# Side-chain chemistry at a minibinder interface with a RiboL-PSP-HEPN protein

A phenylalanine, its ring surrounded by aliphatic side chains from the binder, is the most distinctive residue of the site examined here. It belongs to a helical surface of the target, a RiboL-PSP-HEPN domain-containing protein from Pseudomonas. All structures and binding outcomes described here are computed rather than measured.

Target sequence: MDAHRDVDFAISSYLTQHILILLSAEVQQEIYKIAEERSEAISDDSIKAFMSSTTKQLIRSVGKKDLAKYLAYFGGSIKDRFNEALGDRSITIYNSALDKRHEIAHKGTSNATFSELAEIIQCADEVLLALANAVKRIEVAEGTG

Starting minibinder, 78 residues: RRRRRRDDDDDEEDEEARRALVEILEELLKSGLMQTRDIEEIIEVIEEMIPGPEWSEEEKEILREARRAVERLLRRRR

The predicted pose of the binder on its target:
């Protein structure tokens, strides 16, 4: 007996795909906002300008591995903190949502279900929180630099 | 005389689907990730779906109820 299956019929599938596109765009914008807010805290104007101008080039894709790679530029311990904050379930669901969004862009449809959206939002929030916390740990001397 | 369209399994599944769709939609749109403009776009998407010939009258009513629920959320945001 799958109570969640009852919500996954034709009208919910159409809504699901559109909501997933919107959600994916907002997650990506939140990622850029987190990185930009860290850049704005940099005191050196030249380093701040470099960081602000390179953020979107360094974070072109926003899968979990892409975020970890970005964080690794600031140090392995920063990346490790990010990874340690995320469980396998959160990573799997987050990455799967991005794959499904990619399918919509390429194929015009996806197998994403309406009942998955709540879990996707929860896992996206977990990834975003982990990212924000990891970014705060970049350099102990940030306030002096 | 009161006339009701009551087919056994259709009413039960439609009612459960309606509740689940509306509840999940409310939960999704309450998220801080969803912006006011996203909520507005979902209303537009639902409005475009309602006249579609592929939907039963029960499905159209589900869409209208979903639209009303999303509209209530939009008003709270403002």
């Amino acid at each position: 007996m799958d109570a969640h299956r009852d919500v996954d019929f034709a009208i919910s599938s159409y809504l699901t795909q559109h909501i997933l596109i919107l959600l994916s765009a907002e997650v990506q914008q939140e990622i850029y906002k987190i990185a930009e807010e860290r850049s704005e805290a940099i005191s050196d104007d030249s380093i701040k300008a470099f960081m602000s101008s390179t953020t979107k080039q360094l974070i072109r894709s926003v899968g979990k591995k892409d975020l970890a790679k970005y964080l690794a530029y600031f140090g392995g311990s920063i990346k490790d903190r990010f990874n340690e904050a995320l469980g396998d379930r959160s990573i799997t669901i987050y990455n799967s949502a991005l794959d499904k969004r990619h399918e919509i862009a390429h194929k015009g449809t996806s197998n994403a279900t309406f009942s998955e959206l709540a879990e996707i939002i929860q896992c996206a929030d977990e990834v975003l929180l982990a990212l924000a916390n990891a970014v705060k740990r970049i350099e102990v001397a940030e306030g002096t630099g | 005389r009161r006339r009701r369209r009551r087919d056994d399994d259709d009413d039960e599944e439609d009612e459960e689907a309606r509740r689940a769709l509306v509840e999940i939609l409310e939960e999704l749109l309450k998220s801080g990730l969803m912006q006011t403009r996203d909520i507005e776009e979902i209303i537009e998407v639902i409005e475009e779906m309602i006249p579609g010939p592929e939907w039963s009258e029960e499905e159209k009513e589900i869409l209208r109820e979903a639209r009303r629920a999303v509209e209530r959320l939009l008003r709270r945001r403002r």

The binder's first helix lies against target Phe114 and Ile121, its second runs along the target from Tyr14 to Glu26, and its third meets target Ile11. Each trial alters the working design, meaning the best design so far, and is compared with it.

## 1. Leu28Met and Arg37Phe

Binder Leu28, in the first helix, nestles among target Ile19, Phe114, Leu117, Ala118 and Ile121, while Arg37, in the second, forms a salt bridge with target Glu26. Applied together, Leu28Met and Arg37Phe are predicted to be strongly detrimental to binding. No reliable pose emerges. Losing the charge pair or placing a more flexible chain in the hydrophobic cluster could each be responsible.

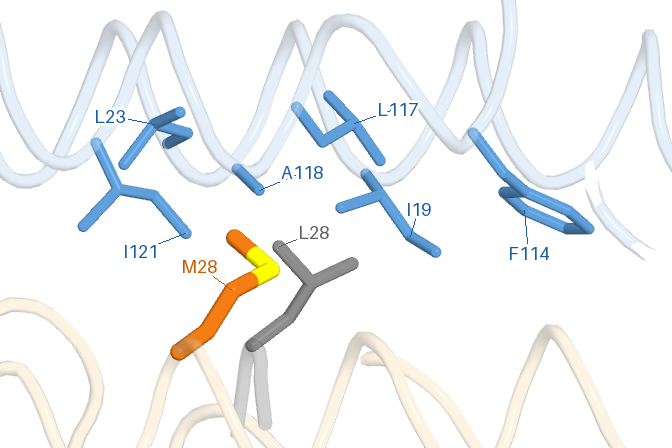
Leu28Met near target Ile19, Phe114 and Ile121, with the old side chain gray, the new one orange and target residues blue. Each close-up shows one of several predicted models, with close polar atoms joined by dashes; the text goes by what most predictions agree on, which may be fewer bonds.

## 2. Glu27Val and Ser31Leu

In the binder's first helix, Glu27 grazes target Ala118 and Ser31 rests on target Ile121. With Glu27Val and Ser31Leu, binding is expected to decrease relative to the working design. Val27 only brushes target Ile121, and Leu31 lies against target Asp125, plausibly a poor match of hydrocarbon and carboxylate. Binder Glu41 and Ile42 also lose their respective contacts with target Leu22 and Ile19.

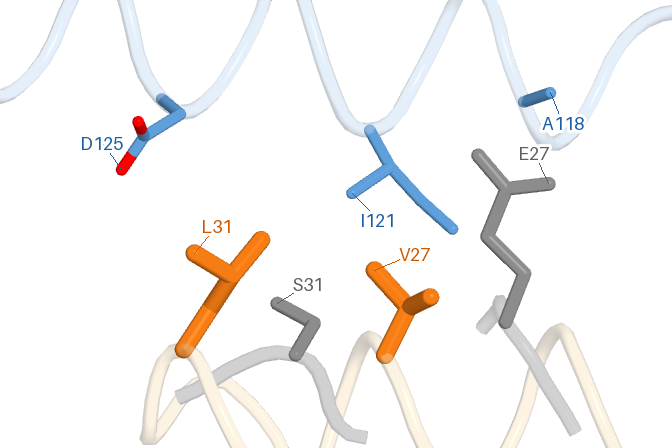
Ser31Leu and Glu27Val beside target Ala118, Ile121 and Asp125.

## 3. Met49Gln and Leu63Met

Binder Met49, in the second helix, covers target Tyr14 and Leu15, and Leu63, in the third, touches target Ile11. The binder carrying Met49Gln and Leu63Met is predicted to underperform the working design by a wide margin. Neither new residue keeps a stable contact, and binder Ile62 also leaves target Ile11. An amide probably suits this nonpolar patch poorly, although either change could cause the loss.

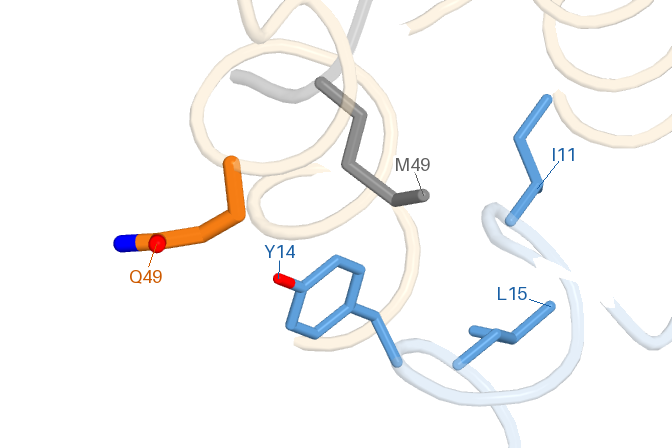
Met49Gln with target Ile11, Tyr14 and Leu15.

## 4. Leu33Ala and Arg37Tyr

Binder Leu33, in the loop after the first helix, reaches target Leu23, Val27 and Leu128, while Arg37 pairs with target Glu26. If Leu33Ala and Arg37Tyr are tested, the variant should come out far behind the working design. It cannot be placed on the target with confidence, perhaps because hydrophobic bulk and a salt bridge disappear from the same end of the interface.

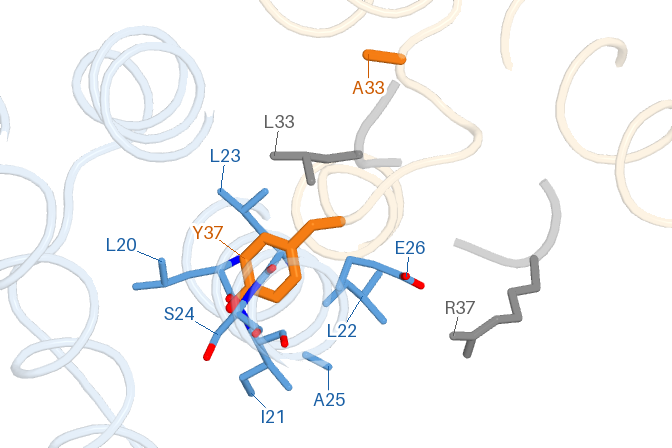
Leu33Ala and Arg37Tyr laid onto the earlier design's pose, near target Leu22, Leu23 and Glu26.

## 5. Met49Ile and Glu59Lys

Binder Met49 lies over target Tyr14 and Leu15, and Glu59, in the third helix, leans on target Ile11. For Met49Ile with Glu59Lys, the computed verdict is strongly detrimental. No dependable complex is available to inspect. Isoleucine may lack the reach of methionine, but the charge reversal at position 59 could also contribute.

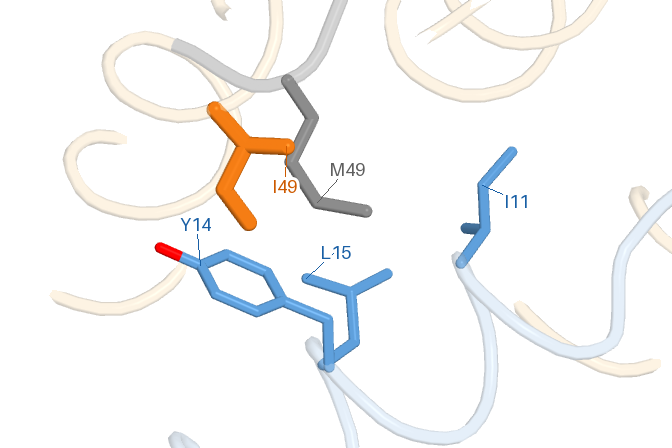
Met49Ile beside target Ile11, Tyr14 and Leu15.

## 6. Ile24Phe and Arg37Tyr

Binder Ile24, in the first helix, contacts target Phe114, and Arg37 is the partner of target Glu26. Applied to this binder, Ile24Phe and Arg37Tyr are predicted to weaken binding. Phe24 meets target Phe114 and Ser115, while Tyr37 lies against target Glu26 and hydrogen-bonds to it. A neutral hydrogen bond may be an incomplete substitute for the salt bridge, though the effect of Phe24 cannot be separated.

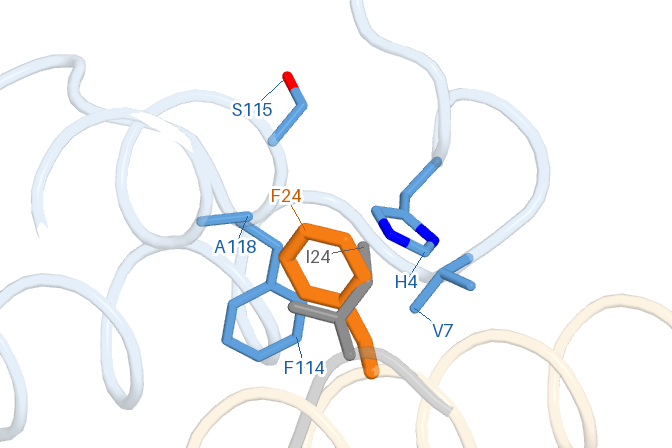
Ile24Phe near target Phe114, Ser115 and Ala118.

## 7. Leu28Lys and Glu41Gln

Binder Leu28 occupies the cluster around target Ile19 and Ile121, and Glu41, in the second helix, touches target Leu22. Once Leu28Lys and Glu41Gln are introduced, binding is expected to fall sharply. The pose becomes uncertain. Burying a charge among nonpolar side chains is a likely cost, although the milder change at position 41 is not excluded.

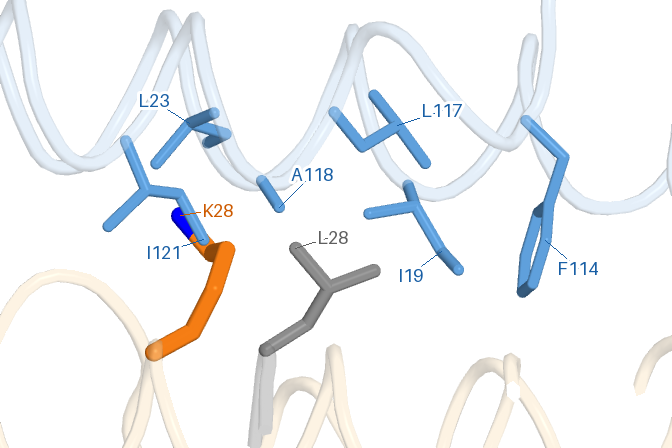
Leu28Lys laid onto the earlier design's pose, among target Ile19, Leu23, Leu117 and Ile121.

## 8. Ile62Leu and Ala66Met

In the binder's third helix, Ile62 touches target Ile11, whereas Ala66 has no consistent partner. The binder carrying Ile62Leu and Ala66Met is predicted to outperform the working design, which until now is the starting sequence. Both changes are carried forward.

Met66 settles on target Ile11, while Leu62 only skims target Asp8 and Ile11. The longer methionine plausibly covers nonpolar surface that alanine cannot reach, but neither change is tested alone. The predicted gain comes despite binder Glu13 and Asp14 approaching the like charge of target Asp8.

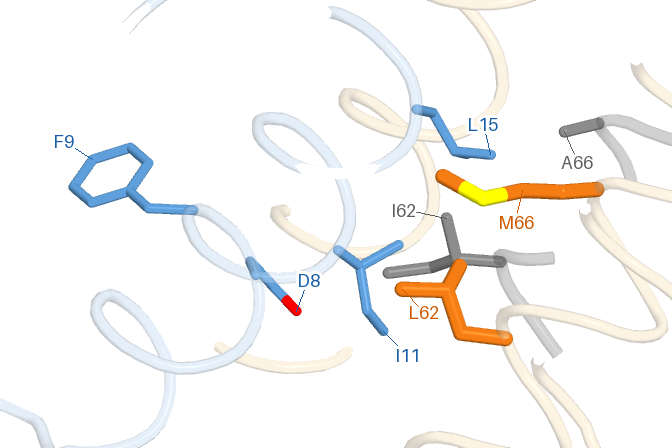
Ile62Leu and Ala66Met with target Asp8, Ile11 and Leu15.

## 9. Ala20Met and Glu59Gln

Binder Ala20, in the first helix, touches target Phe114, and Glu59 now rests on target Val7 and Ile11. A variant with Ala20Met and Glu59Gln should come out about level with the working design, and it is not retained. Met20 extends to target Ser115, and Gln59 adds a hydrogen bond to the backbone of target Val7. These additions may simply replace comparable interactions with water.

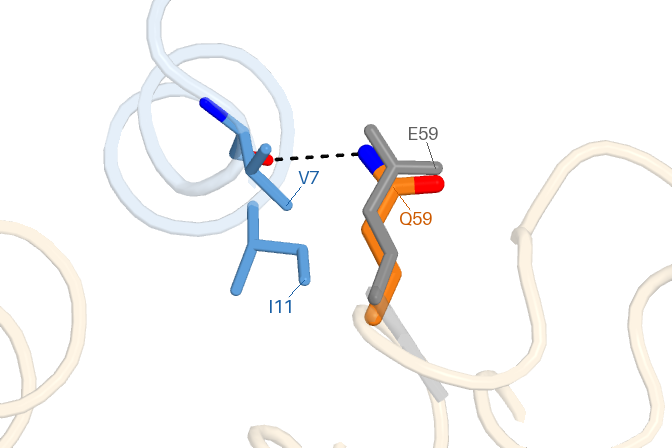
Glu59Gln beside target Val7 and Ile11.

## 10. Arg3Lys and Met34Gln

Binder Arg3, near the amino terminus, makes no lasting contact, while the loop residue Met34 spans target Ile19, Leu22 and Leu23. The predicted effect of Arg3Lys with Met34Gln is severely detrimental. No convincing pose is found. Since the first change conserves charge away from the interface, the likelier cause is a polar amide facing aliphatic side chains.

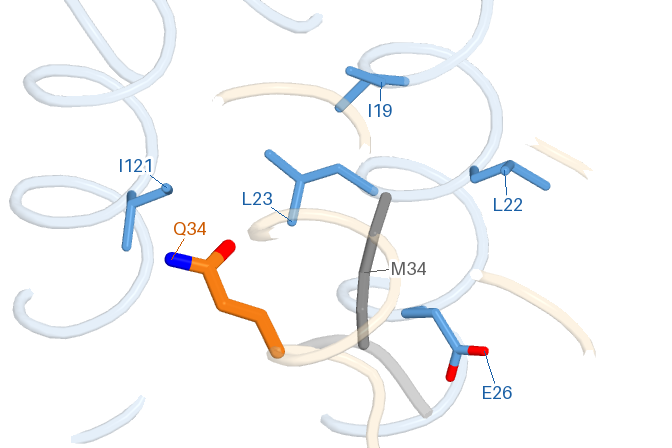
Met34Gln laid onto the earlier design's pose, near target Ile19, Leu22 and Leu23.

## 11. Arg3His and Leu21Ala

Binder Arg3 has no regular partner, and Leu21, in the first helix, presses on target Phe114. Applied together, Arg3His and Leu21Ala are predicted to be roughly neutral, leaving the working design unchanged. His3 remains free and Ala21 scarcely reaches the ring. The pose shifts, however, bringing binder Ile24 and Leu25 onto target Phe114, which may compensate for the missing leucine.

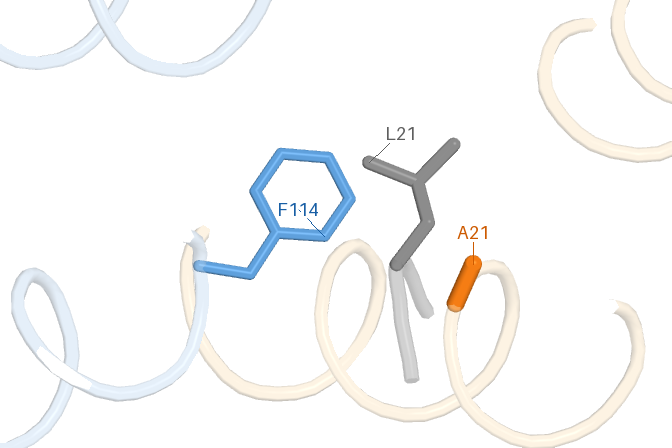
Leu21Ala beside target Phe114, with the old binder laid onto the new pose.

## 12. Ala20Met and Ser31Arg

Binder Ala20 adjoins target Phe114, and Ser31 now makes only glancing contact with target Ile121 and Asp125. With Ala20Met and Ser31Arg, binding is expected to increase, and both changes enter the working design.

Met20 contacts target Phe114 and Ser115. Arg31 lies along target Ile121 and forms a salt bridge with target Asp125, matching a nonpolar surface and a neighboring charge as the leucine of trial 2 cannot. Because Ala20Met brings no evident gain in trial 9, arginine is the more probable source, though that trial also includes a second change.

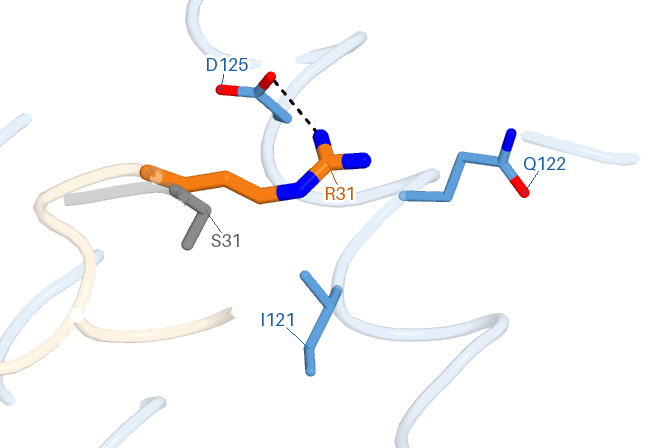
Ser31Arg with target Ile121, Gln122 and Asp125.

## 13. Arg5Lys and Glu59Gln

Binder Arg5, in the amino-terminal loop, has no stable contact, and Glu59 sits against target Val7 and Ile11. The binder carrying Arg5Lys and Glu59Gln is predicted roughly to match the working design and is set aside. Lys5 stays unengaged, while Gln59 keeps the packing and again bonds to the backbone of target Val7. The similar shapes of glutamate and glutamine may matter more here than their charge.

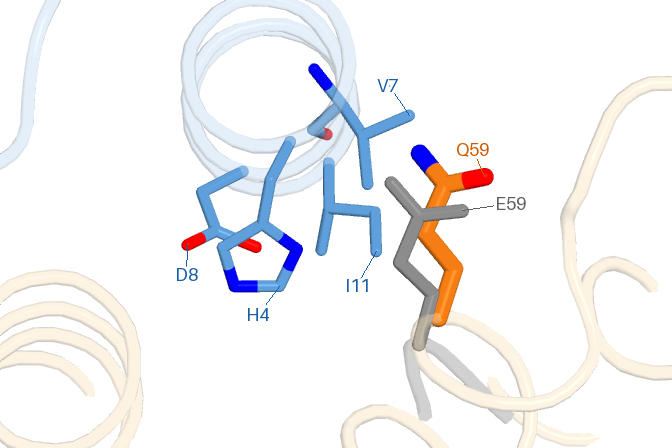
Glu59Gln near target Val7, Asp8 and Ile11.

## 14. Met34Leu and Glu59Gln

Binder Met34 covers target Ile19, Leu22 and Leu23, and Glu59 meets target Val7 and Ile11. If Met34Leu and Glu59Gln are tested, they should finish about even with the working design, so neither is kept. Leu34 holds both target leucines but loses target Ile19, and Gln59 repeats its backbone hydrogen bond. The contrast with trial 10 suggests that leucine preserves enough nonpolar packing at position 34.

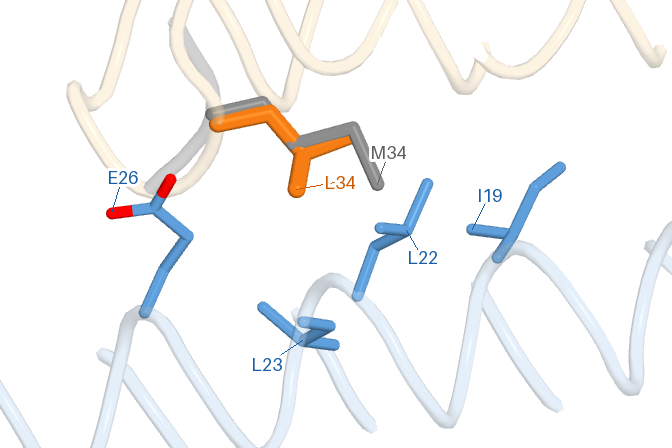
Met34Leu with target Ile19, Leu22 and Leu23.

## 15. Met20Phe and Met49Ile

Binder Met20 touches target Phe114 and Ser115, while Met49 now stretches across target Ile11, Tyr14 and Leu15. For Met20Phe with Met49Ile, the computed verdict is a large loss. Phe20 keeps the same partners, but Ile49 retains only target Tyr14. Binder Trp55 and Glu59 also part from target Ala10 and Ile11, respectively. As in trial 5, a shorter, branched residue seems unable to replace Met49, although it is not changed in isolation.

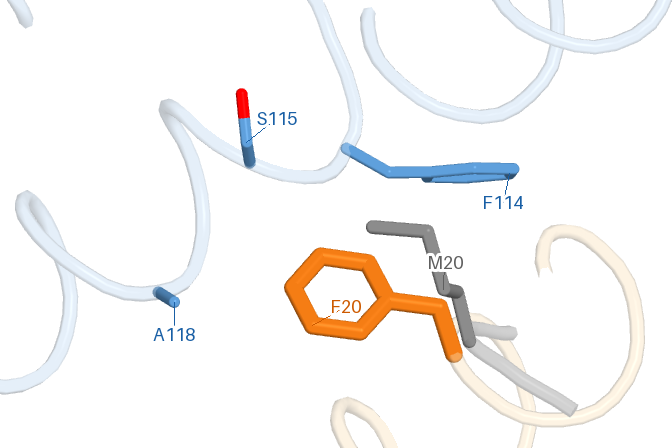
Met20Phe beside target Phe114, Ser115 and Ala118.

## 16. Ile24Tyr and Met34Ile

Binder Ile24 now rests on target Leu117, and Met34 on target Ile19, Leu22 and Leu23. Applied to this binder, Ile24Tyr and Met34Ile are predicted to be highly damaging to binding. Without a trustworthy pose, contacts cannot explain the result. An aromatic ring may crowd position 24, consistent with trial 6, or branching next to the backbone may disturb the loop.

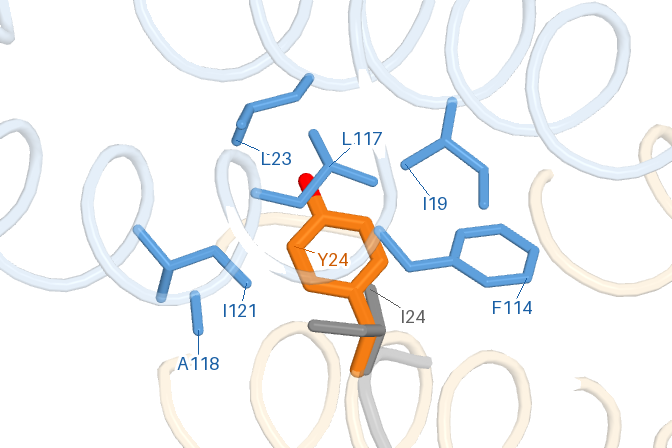
Ile24Tyr laid onto the earlier design's pose, near target Phe114, Leu117 and Ala118.

## 17. Asp10Glu and Glu59Gln

Binder Asp10, early in the first helix, lacks a steady partner, while Glu59 contacts target Val7 and Ile11. Once Asp10Glu and Glu59Gln are introduced, binding is expected to stay about level, and the working design stands. Glu10 reaches target His4, and Gln59 bonds to the backbone of target Val7. Both additions are perhaps too peripheral to matter.

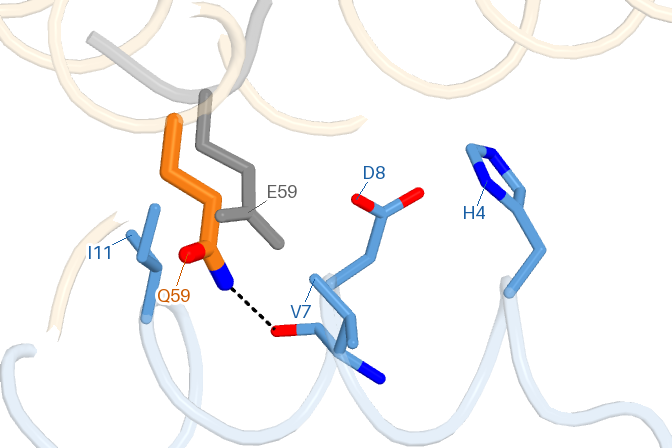
Glu59Gln with target His4, Val7 and Ile11.

## 18. Leu28Tyr and Gln35Tyr

Binder Leu28 now lies between target Leu23 and Ile121, and the loop residue Gln35 grazes target Glu26. The binder carrying Leu28Tyr and Gln35Tyr is predicted to perform much like the working design and is not adopted. Tyr28 keeps both partners, adds target Ile19 and hydrogen-bonds to the backbone of target Leu117, while Tyr35 leans on target Glu26. Position 28 apparently accommodates a ring that maintains the packing and finds a partner for its hydroxyl.

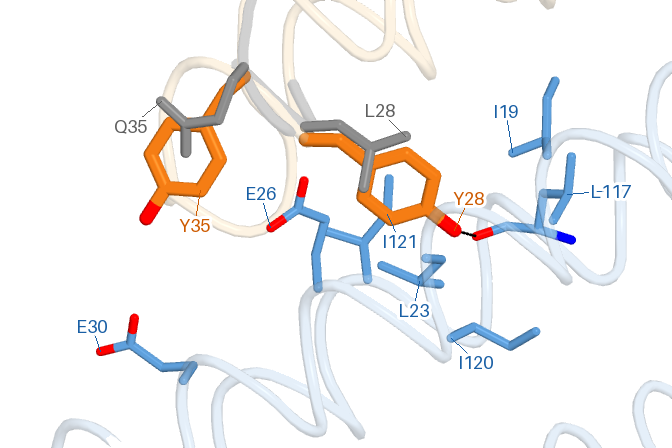
Leu28Tyr and Gln35Tyr among target Ile19, Leu23, Glu26, Leu117 and Ile121.

## 19. Ile42Glu and Leu63Ala

Binder Ile42, in the second helix, sits on target Ile19 and Leu22, and Leu63 on target Ile11. A variant with Ile42Glu and Leu63Ala should fall far behind the working design. No well-defined complex results. A carboxylate against nonpolar surface and reduced packing at target Ile11 are both plausible causes.

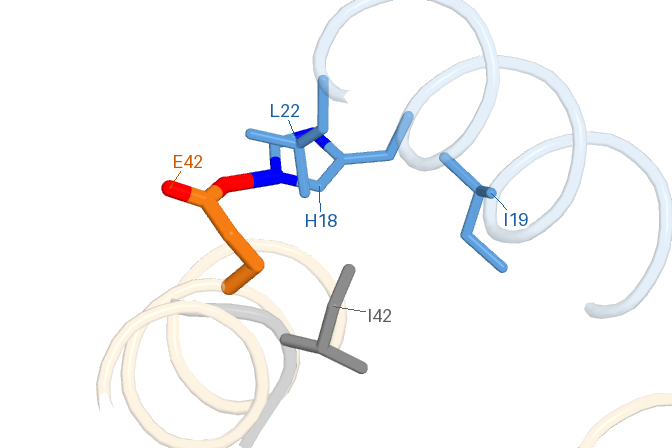
Ile42Glu beside target His18, Ile19 and Leu22.

## What the target wants from a binder

The best design overall is that of trial 12. It carries Ala20Met, Ser31Arg, Ile62Leu and Ala66Met, has a confidently modelled interface and is predicted to bind better than the starting design.

Final sequence: RRRRRRDDDDDEEDEEARRMLVEILEELLKRGLMQTRDIEEIIEVIEEMIPGPEWSEEEKELLREMRRAVERLLRRRR

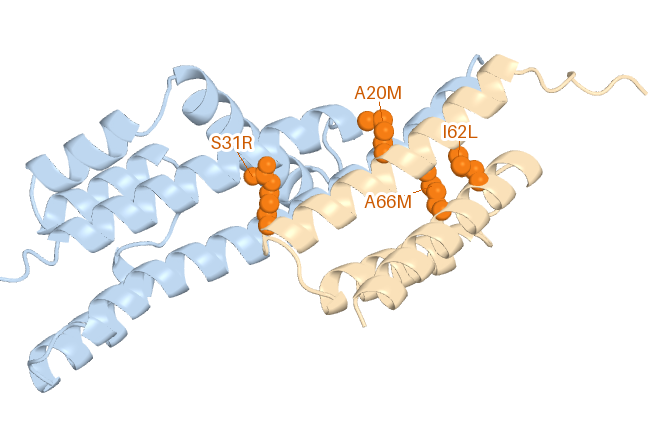
The whole final complex, with the target pale blue, the binder pale orange and side chains that differ from the start as orange spheres.

The predictions favor a hydrophobic center: leucine or tyrosine at binder position 28 against target Leu23 and Ile121, methionine or leucine at 34 over target Leu22 and Leu23, and the original Leu33 and Ile42. Around target Ile11, Tyr14 and Leu15, they favor long nonpolar side chains, with binder Met49 and Met66 supported by Trp55 and Leu63. Where this surface meets acidic residues, they favor arginine, at binder position 31 for target Asp125 and at 37 for target Glu26. Packing around target Phe114 appears more adaptable, and binder position 59 accepts glutamate or glutamine.

The predictions disfavor variants that put charges at binder positions 28 or 42, amides at 34 or 49, isoleucine at 34 or 49, alanine at 33 or 63, or aromatic rings at 24 or 37. Since every trial pairs two changes, these preferences for individual positions remain inferences.